# Fitting a minibinder to a mixed polar and nonpolar surface

This site asks a binder to do two kinds of chemistry at once. Aromatic and aliphatic side chains offer surface to bury, but they lie among glutamates, amides and backbone groups that need either water or a hydrogen-bonding partner. The target is a protein annotated as an aldo/keto reductase from a Gammaproteobacteria bacterium, possibly just one domain of it, and the binder is a helical minibinder of 81 residues. Every structure and binding effect described here is a computational prediction, not a measurement.

Target sequence: MTKPIPEKVELTTKEKLNQETAILTWKELEVYFAQGKLLTVDPSCDLIEVASKISDNDAEQLEHLIEKNLIQFATPNWINQNCKDETQLWTVVIAPYIVCQLYTHQKLNDTCIPLKNSESACQ

Starting binder: SSPRWFEIMYEEMVRLADREAVPPEMSEEEYRRELRRMPESYARMFEAMAEEFLASDNPEVRAHGERTMAFVRRYRAVKAQ

Computed backbone of the complex, before any changes:
């Protein structure tokens, strides 16, 4: 077996998307909502996994997620039920869309732990 | 690779919203062929968004809902052929 040429350091699709994920407020996203650019991901899903399916154009997996209502466009009802100006959402851009999911650091009661390392600290 | 129905829908919505003529990347025949291949679940998702957008107090949101519903009707007409 011949030795392969050393590969350049290359991020996987998911690693790249994870680095590009940001927390934005609903106020910051509102203009894109009116343009129909916002896709919401159900809280039960891993945002990066879903975003990678969109980025890779995995049509069969996307159809499955859509049929289960795990991916939907943000709608006025959804926004009225879930968002105020300051509501935070995980976001990742898969042009031309913005894929977002309600941010909650409230998985543990009095032990809300800021994102460790890799991410900017939660304030 | 798989068809890009999200992108096709977005390009159509931009074209319908922008009065400037932007040439489509695909012919009318290719466009209709891609719509025939689009699963009904995508159309239902687009339609569900459009129904809520059409009920909005915001005229910009309503206008996007109208454009999206026009797209869905076009899809349904193509599938019926």
């Amino acid at each position: 077996m011949t030795k392969p040429i050393p590969e350049k350091v290359e991020l996987t699709t998911k690693e790249k998307l994870n680095q590009e994920t940001a927390i934005l407020t609903w106020k910051e996203l509102e203009v894109y909502f009116a343009q129909g650019k916002l896709l919401t991901v159900d809280p039960s899903c891993d945002l990066i996994e879903v975003a990678s399916k969109i980025s890779d154009n995995d049509a069969e997996q996307l159809e499955h997620l859509i049929e289960k209502n795990l991916i939907q466009f943000a709608t006025p009802n959804w926004i009225n039920q879930n968002c105020k100006d300051e509501t935070q959402l995980w976001t990742v851009v898969i042009a031309p869309y913005i894929v977002c999911q309600l941010y909650t650091h409230q998985k543990l009661n009095d032990t809300c732990i800021p994102l460790k390392n890799s991410e900017s600290a939660c304030q | 690779s798989s068809p890009r129905w999200f992108e096709i829908m977005y390009e159509e919505m931009v074209r319908l919203a922008d009065r400037e003529a932007v040439p489509p990347e695909m012919s009318e025949e290719e466009y209709r062929r891609e719509l025939r291949r689009m699963p009904e679940s995508y159309a239902r998702m687009f339609e569900a968004m459009a129904e809520e957008f059409l009920a909005s107090d915001n005229p910009e949101v309503r206008a996007h809902g109208e454009r999206t519903m026009a797209f869905v009707r076009r899809y349904r007409a193509v599938k019926a052929q």

In the starting model, Phe6 and Met9 on the binder's first helix join Met45, Phe46 and Met49 on its third around target Phe73. Binder Tyr42 lies against target Glu63 and Ile66, binder Glu52 hydrogen-bonds to target Thr75 and Asn77, and the fourth helix meets the target from Ala34 to Gly36. Each mutant is made from the current lead and compared with it, beginning with this design.

## 1. F6L + Y10L + E60A

In the computational screen, F6L + Y10L + E60A is predicted to weaken binding greatly. In the current lead, binder Phe6 rests against target Leu39, Phe73 and Tyr97, binder Tyr10 against target Lys37, Pro96 and Tyr97, and binder Glu60 against target Ala34. The mutant cannot be placed reliably on the target. Replacing two rings on the first helix with smaller leucines plausibly leaves the surface poorly filled, but the three edits cannot be separated. The starting design stays.

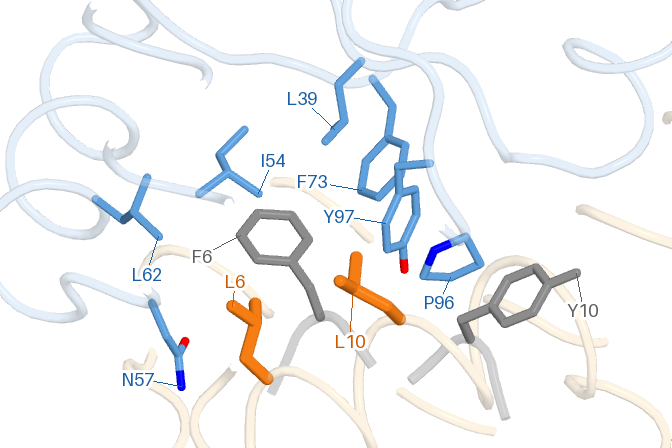
F6L and Y10L laid onto the earlier pose near target Leu39, Phe73, Pro96 and Tyr97, with old side chains in gray, new ones in orange and target residues in blue. These views use one predicted model apiece and draw its polar contacts as dashes; the text goes by what most predictions agree on, which may be fewer bonds.

## 2. R4S

For R4S, the predicted consequence for complex formation is a gain. Arg4, in the binder's opening loop, only grazes target Asn57, whereas serine settles against it. A short polar side chain may fit beside that amide more easily than a long, flexible, charged one. R4S is carried forward into the current lead.

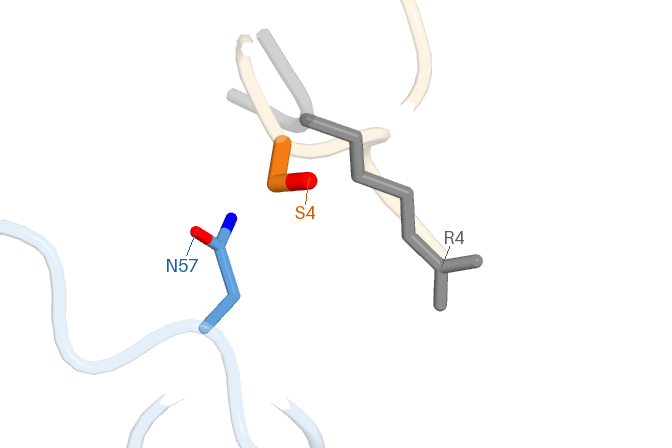
R4S beside target Asn57.

## 3. E7M + P39K + Y42E

With E7M + P39K + Y42E in place, the binder is expected to hold the target far more loosely. Binder Glu7 has no steady partner, but Pro39 touches target Glu63, and Tyr42 covers target Glu63 and Ile66. No dependable complex emerges for the mutant. Glutamate at position 42 would remove a ring from Ile66 and put negative charge beside Glu63, a likely penalty, though the other edits may contribute. None is kept.

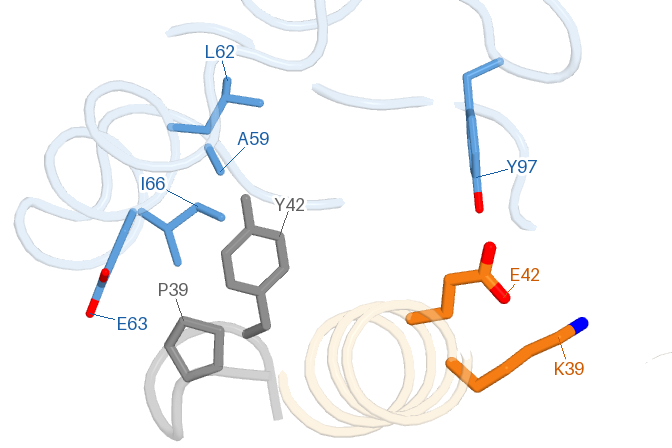
Y42E and P39K superimposed on the earlier pose, with target Leu62, Glu63 and Ile66.

## 4. S4N + F6W + M45I

Evaluated for its effect on binding, S4N + F6W + M45I gets a strongly unfavorable prediction. In the current lead, Ser4 meets target Asn57, while Phe6 and Met45 converge from different helices on target Ile66 and Phe73. The mutant's position is uncertain. A bulkier indole and a beta-branched isoleucine could each disturb that shared packing, but no edit is isolated, and the current lead stands.

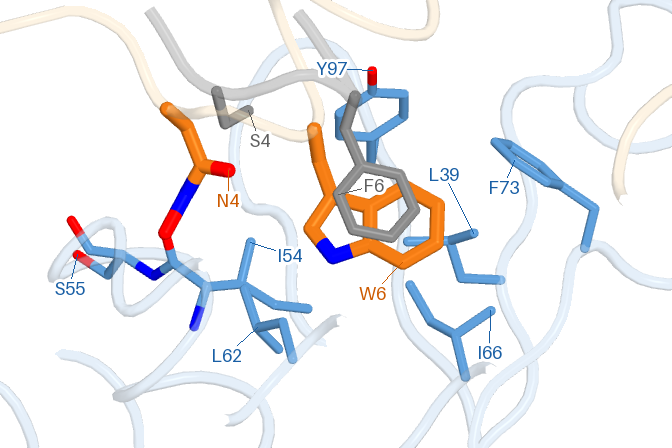
F6W and S4N, with target residues including Leu39, Ile66, Phe73 and Tyr97.

## 5. E7M + E52N + E60F

The E7M + E52N + E60F mutant is expected to bind much more weakly than the current lead. Binder Glu52, on the third helix, hydrogen-bonds to target Thr75 and Asn77, including the latter's backbone. Binder Glu60 touches target Ala34, and Glu7 makes no lasting contact. Asparagine is shorter and neutral and may fail to reproduce the Glu52 network, although without a trustworthy model of the mutant that remains a guess. The edits are dropped.

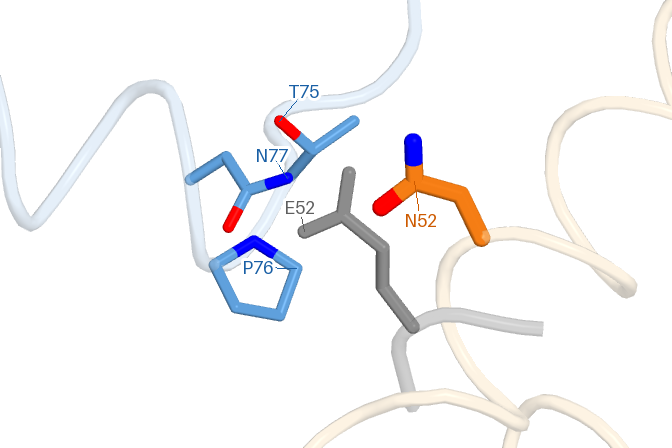
E52N beside target Thr75, Pro76 and Asn77.

## 6. M49Q

The computed affinity of M49Q shows a steep decline from the current lead. Met49, on the binder's third helix, lies against target Phe73 and Thr75. Glutamine keeps Phe73 but loses Thr75, and a new contact between binder Trp5 and target Ala59 does not compensate. The two side chains are similar in length, so the likely cost is burying a polar amide against an aromatic ring. Methionine stays.

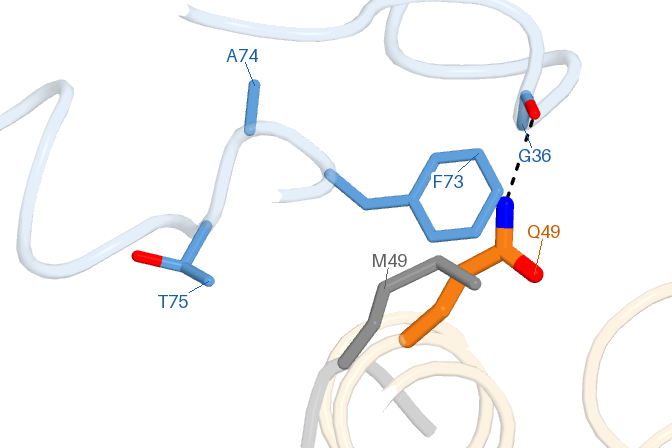
M49Q with target Gly36, Phe73, Ala74 and Thr75.

## 7. P39H

The screen predicts that P39H weakens binding severely. Pro39 sits in the loop before the binder's third helix and touches target Glu63; with histidine there, no convincing bound arrangement is found. That modest contact hardly explains so large an effect. Proline may hold the loop in a shape that positions the helix, or the imidazole may simply not fit. Proline is retained.

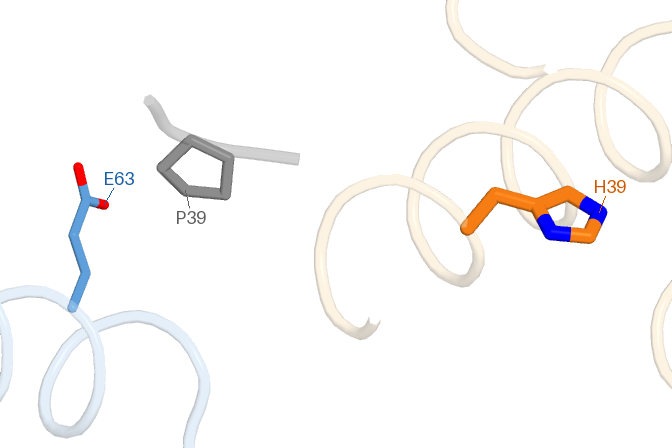
P39H laid onto the earlier pose beside target Glu63.

## 8. Y10L

For Y10L, the modelled consequence is a large loss in binding. In the current lead, Tyr10 on the first helix spans target Pro96 and Tyr97, but leucine reaches only Pro96. Farther off, binder Met49 loses target Thr75 and binder Glu60 loses target Ala34. Hydrophobicity alone seems insufficient here: tyrosine's reach and flat face probably help seat the whole binder. The edit is not kept.

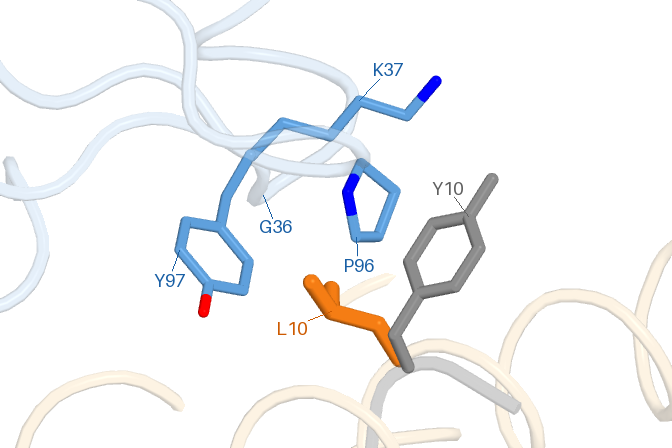
Y10L with target Gly36, Lys37, Pro96 and Tyr97.

## 9. S41N + M45V + H64Y

Once S41N + M45V + H64Y is introduced, the binder is predicted to bind far more loosely. Binder Ser41 only brushes target Glu63, Ile66 and Glu67, while Met45 presses on target Ile66 and Phe73. Binder His64 lies along target Gln35 and Gly36 and hydrogen-bonds to the Gln35 backbone. The mutant has no well-defined placement. Valine may be too short to replace methionine, but the larger residues at 41 and 64 could also be responsible. The current lead is unchanged.

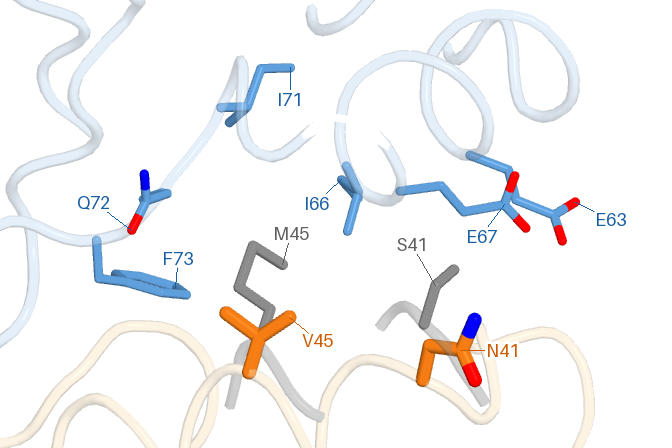
M45V and S41N overlaid on the earlier pose near target Glu63, Ile66, Glu67 and Phe73.

## 10. M13V + S41A + V61I

When M13V + S41A + V61I is evaluated for binding, the computed call is favorable. On the binder's third helix, Ala41 nestles against target Glu67, where serine made only glancing contact. On the fourth, Ile61 keeps valine's contact with target Ala34 and extends to Phe33. Binder position 13 has no steady target contact before or after, and Glu60 loses target Ala34. Closer nonpolar packing at 41 and 61 is a reasonable explanation, though this mutant cannot apportion the credit. All three edits join R4S in the current lead.

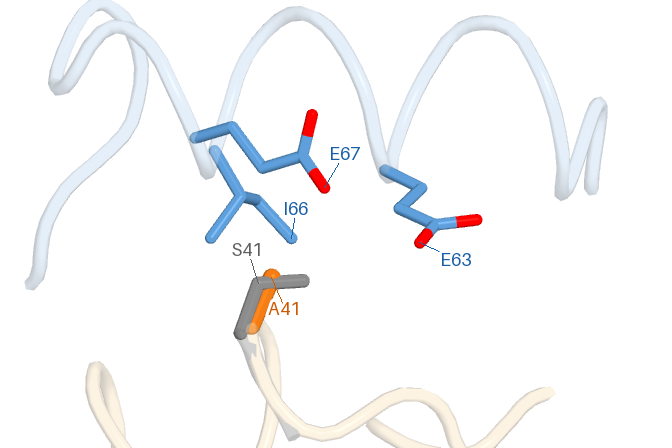
S41A with target Glu63, Ile66 and Glu67.

## 11. H64N

H64N is expected to bind about on par with the current lead. His64, on the binder's fourth helix, rests on target Gln35 and Gly36, whereas asparagine hydrogen-bonds to the backbone of target Ala34 and Gln35. Packing appears to be traded for polar bonds of similar worth, perhaps because those bonds must displace water. The current lead keeps histidine.

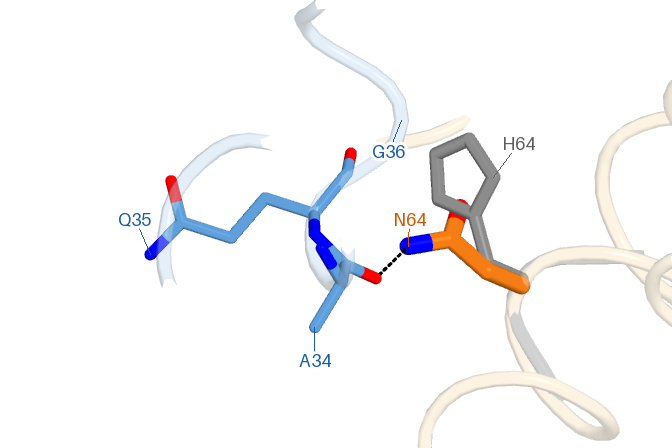
H64N beside target Ala34, Gln35 and Gly36.

## 12. A41S

Predicted affinity for A41S declines from that of the current lead. Restoring serine to the binder exchanges alanine's packing against target Glu67 for faint contact with Glu63, Ile66 and Glu67. This reversal isolates position 41 and supports a share for alanine in the gain of mutant 10. Alanine favors a helix and has no hydroxyl to strip of water, and either property could matter. Ala41 stays.

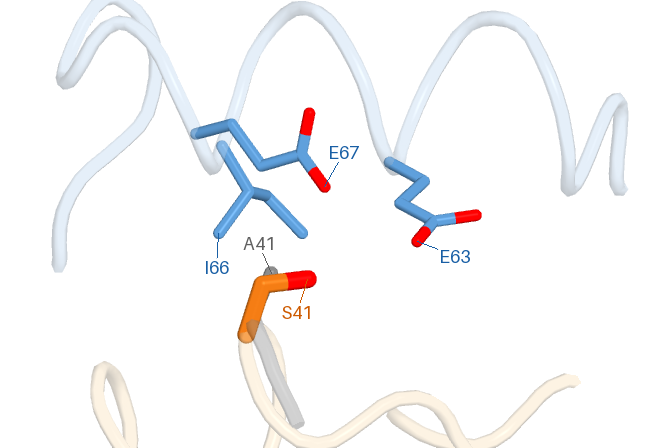
A41S with target Glu63, Ile66 and Glu67.

## 13. Y42A

In the screen, Y42A is predicted to weaken binding sharply. Tyr42, on the binder's third helix, covers target Glu63 and Ile66, while alanine scarcely reaches Ile66. Binder Phe6 also changes partners, losing target Phe73 and gaining Ile54. Removing the ring seems both to uncover nonpolar surface and to disturb the first helix's packing, so a methyl group that suits position 41 is too little next door. Tyrosine is retained.

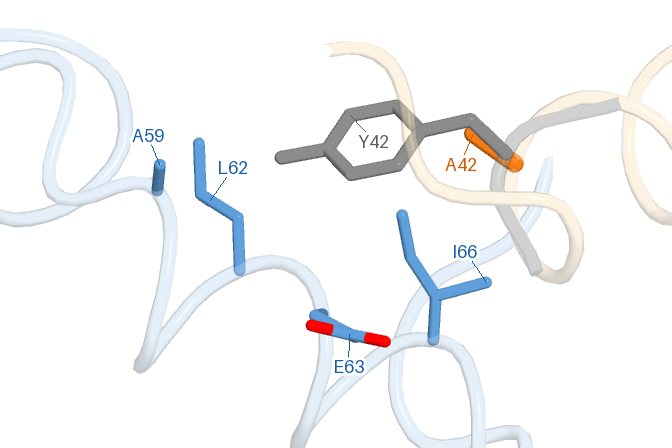
Y42A with target Ala59, Leu62, Glu63 and Ile66.

## 14. E52D

The computed consequence of E52D for complex formation is a loss. Aspartate preserves binder Glu52's hydrogen bonds and packing with target Thr75 and Asn77, so the local contacts do not explain it. Elsewhere, binder Phe53 trades target Gly36 for Thr75, binder Ile61 loses target Ala34, and binder His64 loses target Gln35. The shorter side chain may keep its bonds by drawing the binder out of its preferred position. Glutamate stays.

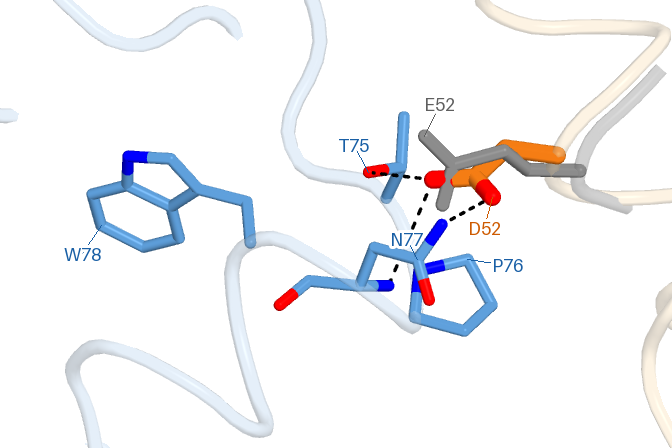
E52D with target Thr75, Pro76, Asn77 and Trp78.

## 15. W5A + M9A + Y10L

Carrying W5A + M9A + Y10L, the binder is expected to grip the target much more loosely. All three edits shrink side chains on its first helix, where Trp5 skims target Ala59, Met9 meets target Phe73, and Tyr10 contacts target Lys37, Pro96 and Tyr97. The modelling settles on no reliable complex. Y10L was already very damaging alone in an earlier lead, so this says little about either alanine. None of the edits is kept.

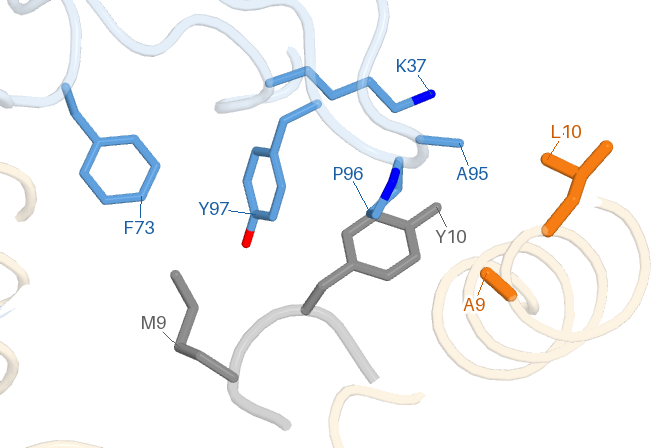
Y10L and M9A laid onto the earlier pose near target Lys37, Phe73, Pro96 and Tyr97.

## 16. F6E + Y42F + I61F

Assessed for binding, F6E + Y42F + I61F is predicted to be highly unfavorable. Binder Phe6 sits among target Leu39, Ile66, Phe73 and Tyr97, with a backbone hydrogen bond to Tyr97. Binder Tyr42 covers target Glu63 and Ile66, and Ile61 meets target Phe33 and Ala34. The mutant cannot be positioned with confidence. A carboxylate in the nonpolar surroundings of Phe6 is the obvious suspect, but neither new phenylalanine is tested alone. The current lead holds.

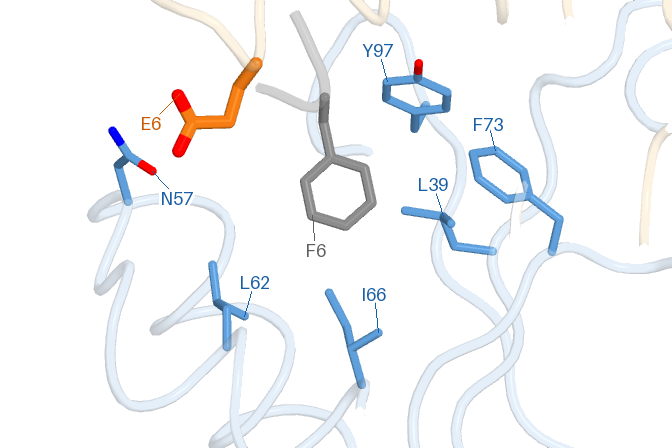
F6E superimposed on the earlier pose among target Leu39, Ile66, Phe73 and Tyr97.

## 17. Y10F + A41E + Y42H

The Y10F + A41E + Y42H mutant is expected to show far weaker binding than the current lead, and yields no credible bound structure. Binder Tyr10, against target Lys37, Pro96 and Tyr97, loses its hydroxyl. Binder Ala41 becomes an acid beside target Glu67, and Tyr42 becomes a smaller, more polar ring where it covered target Glu63 and Ile66. Charge repulsion and poorer coverage are both plausible, but the effects are entangled. The edits are discarded.

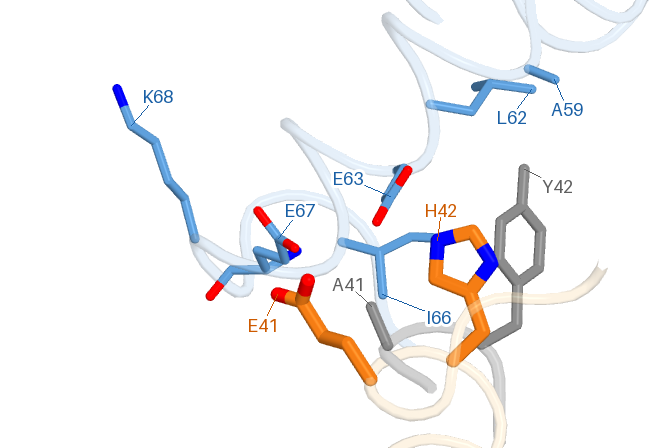
Y42H and A41E overlaid on the earlier pose near target Glu63, Ile66 and Glu67.

## What this target wants from a binder

The best design is mutant 10, which carries R4S + M13V + S41A + V61I and is predicted to bind far better than the start, with a confidently modelled interface.

Final binder: SSPSWFEIMYEEVVRLADREAVPPEMSEEEYRRELRRMPEAYARMFEAMAEEFLASDNPEIRAHGERTMAFVRRYRAVKAQ

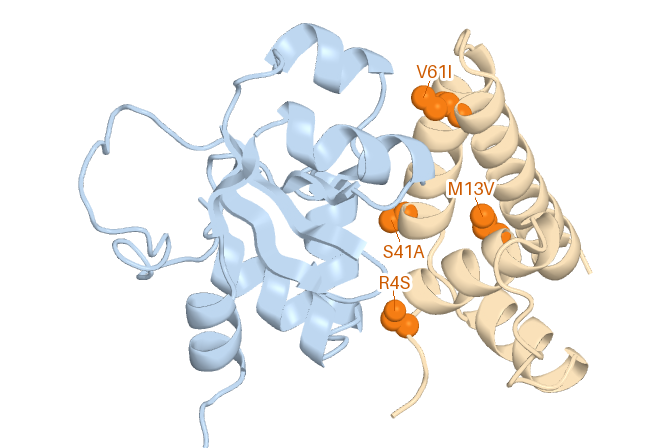
The whole final complex, with the target in pale blue, the binder in pale orange and side chains that differ from the start as orange spheres.

The predictions favor a nonpolar cluster around target Phe73, supplied by binder Phe6, Met9, Met45, Phe46 and Met49. Of these, only Met49 is tested alone. They also favor large aromatic side chains on the flanks, with binder Tyr10 over target Pro96 and Tyr97, and binder Tyr42 over target Glu63 and Ile66. At target Thr75 and Asn77, binder position 52 does better with glutamate's reach than with aspartate's.

Around the binder's rim, the preferences are serine at 4, proline at 39 and alanine at 41, while 64 accepts histidine or asparagine. Binder Phe53 and Ile61 cover target Phe33, though the separate value of V61I, like that of M13V, is unresolved. The predictions argue against shrinking either tyrosine to the aliphatic residues tried, putting an amide at 49, or replacing Pro39 with histidine. Less directly, since the evidence comes from combined edits, they also discourage acids in the nonpolar cluster or facing target Glu63 and Glu67.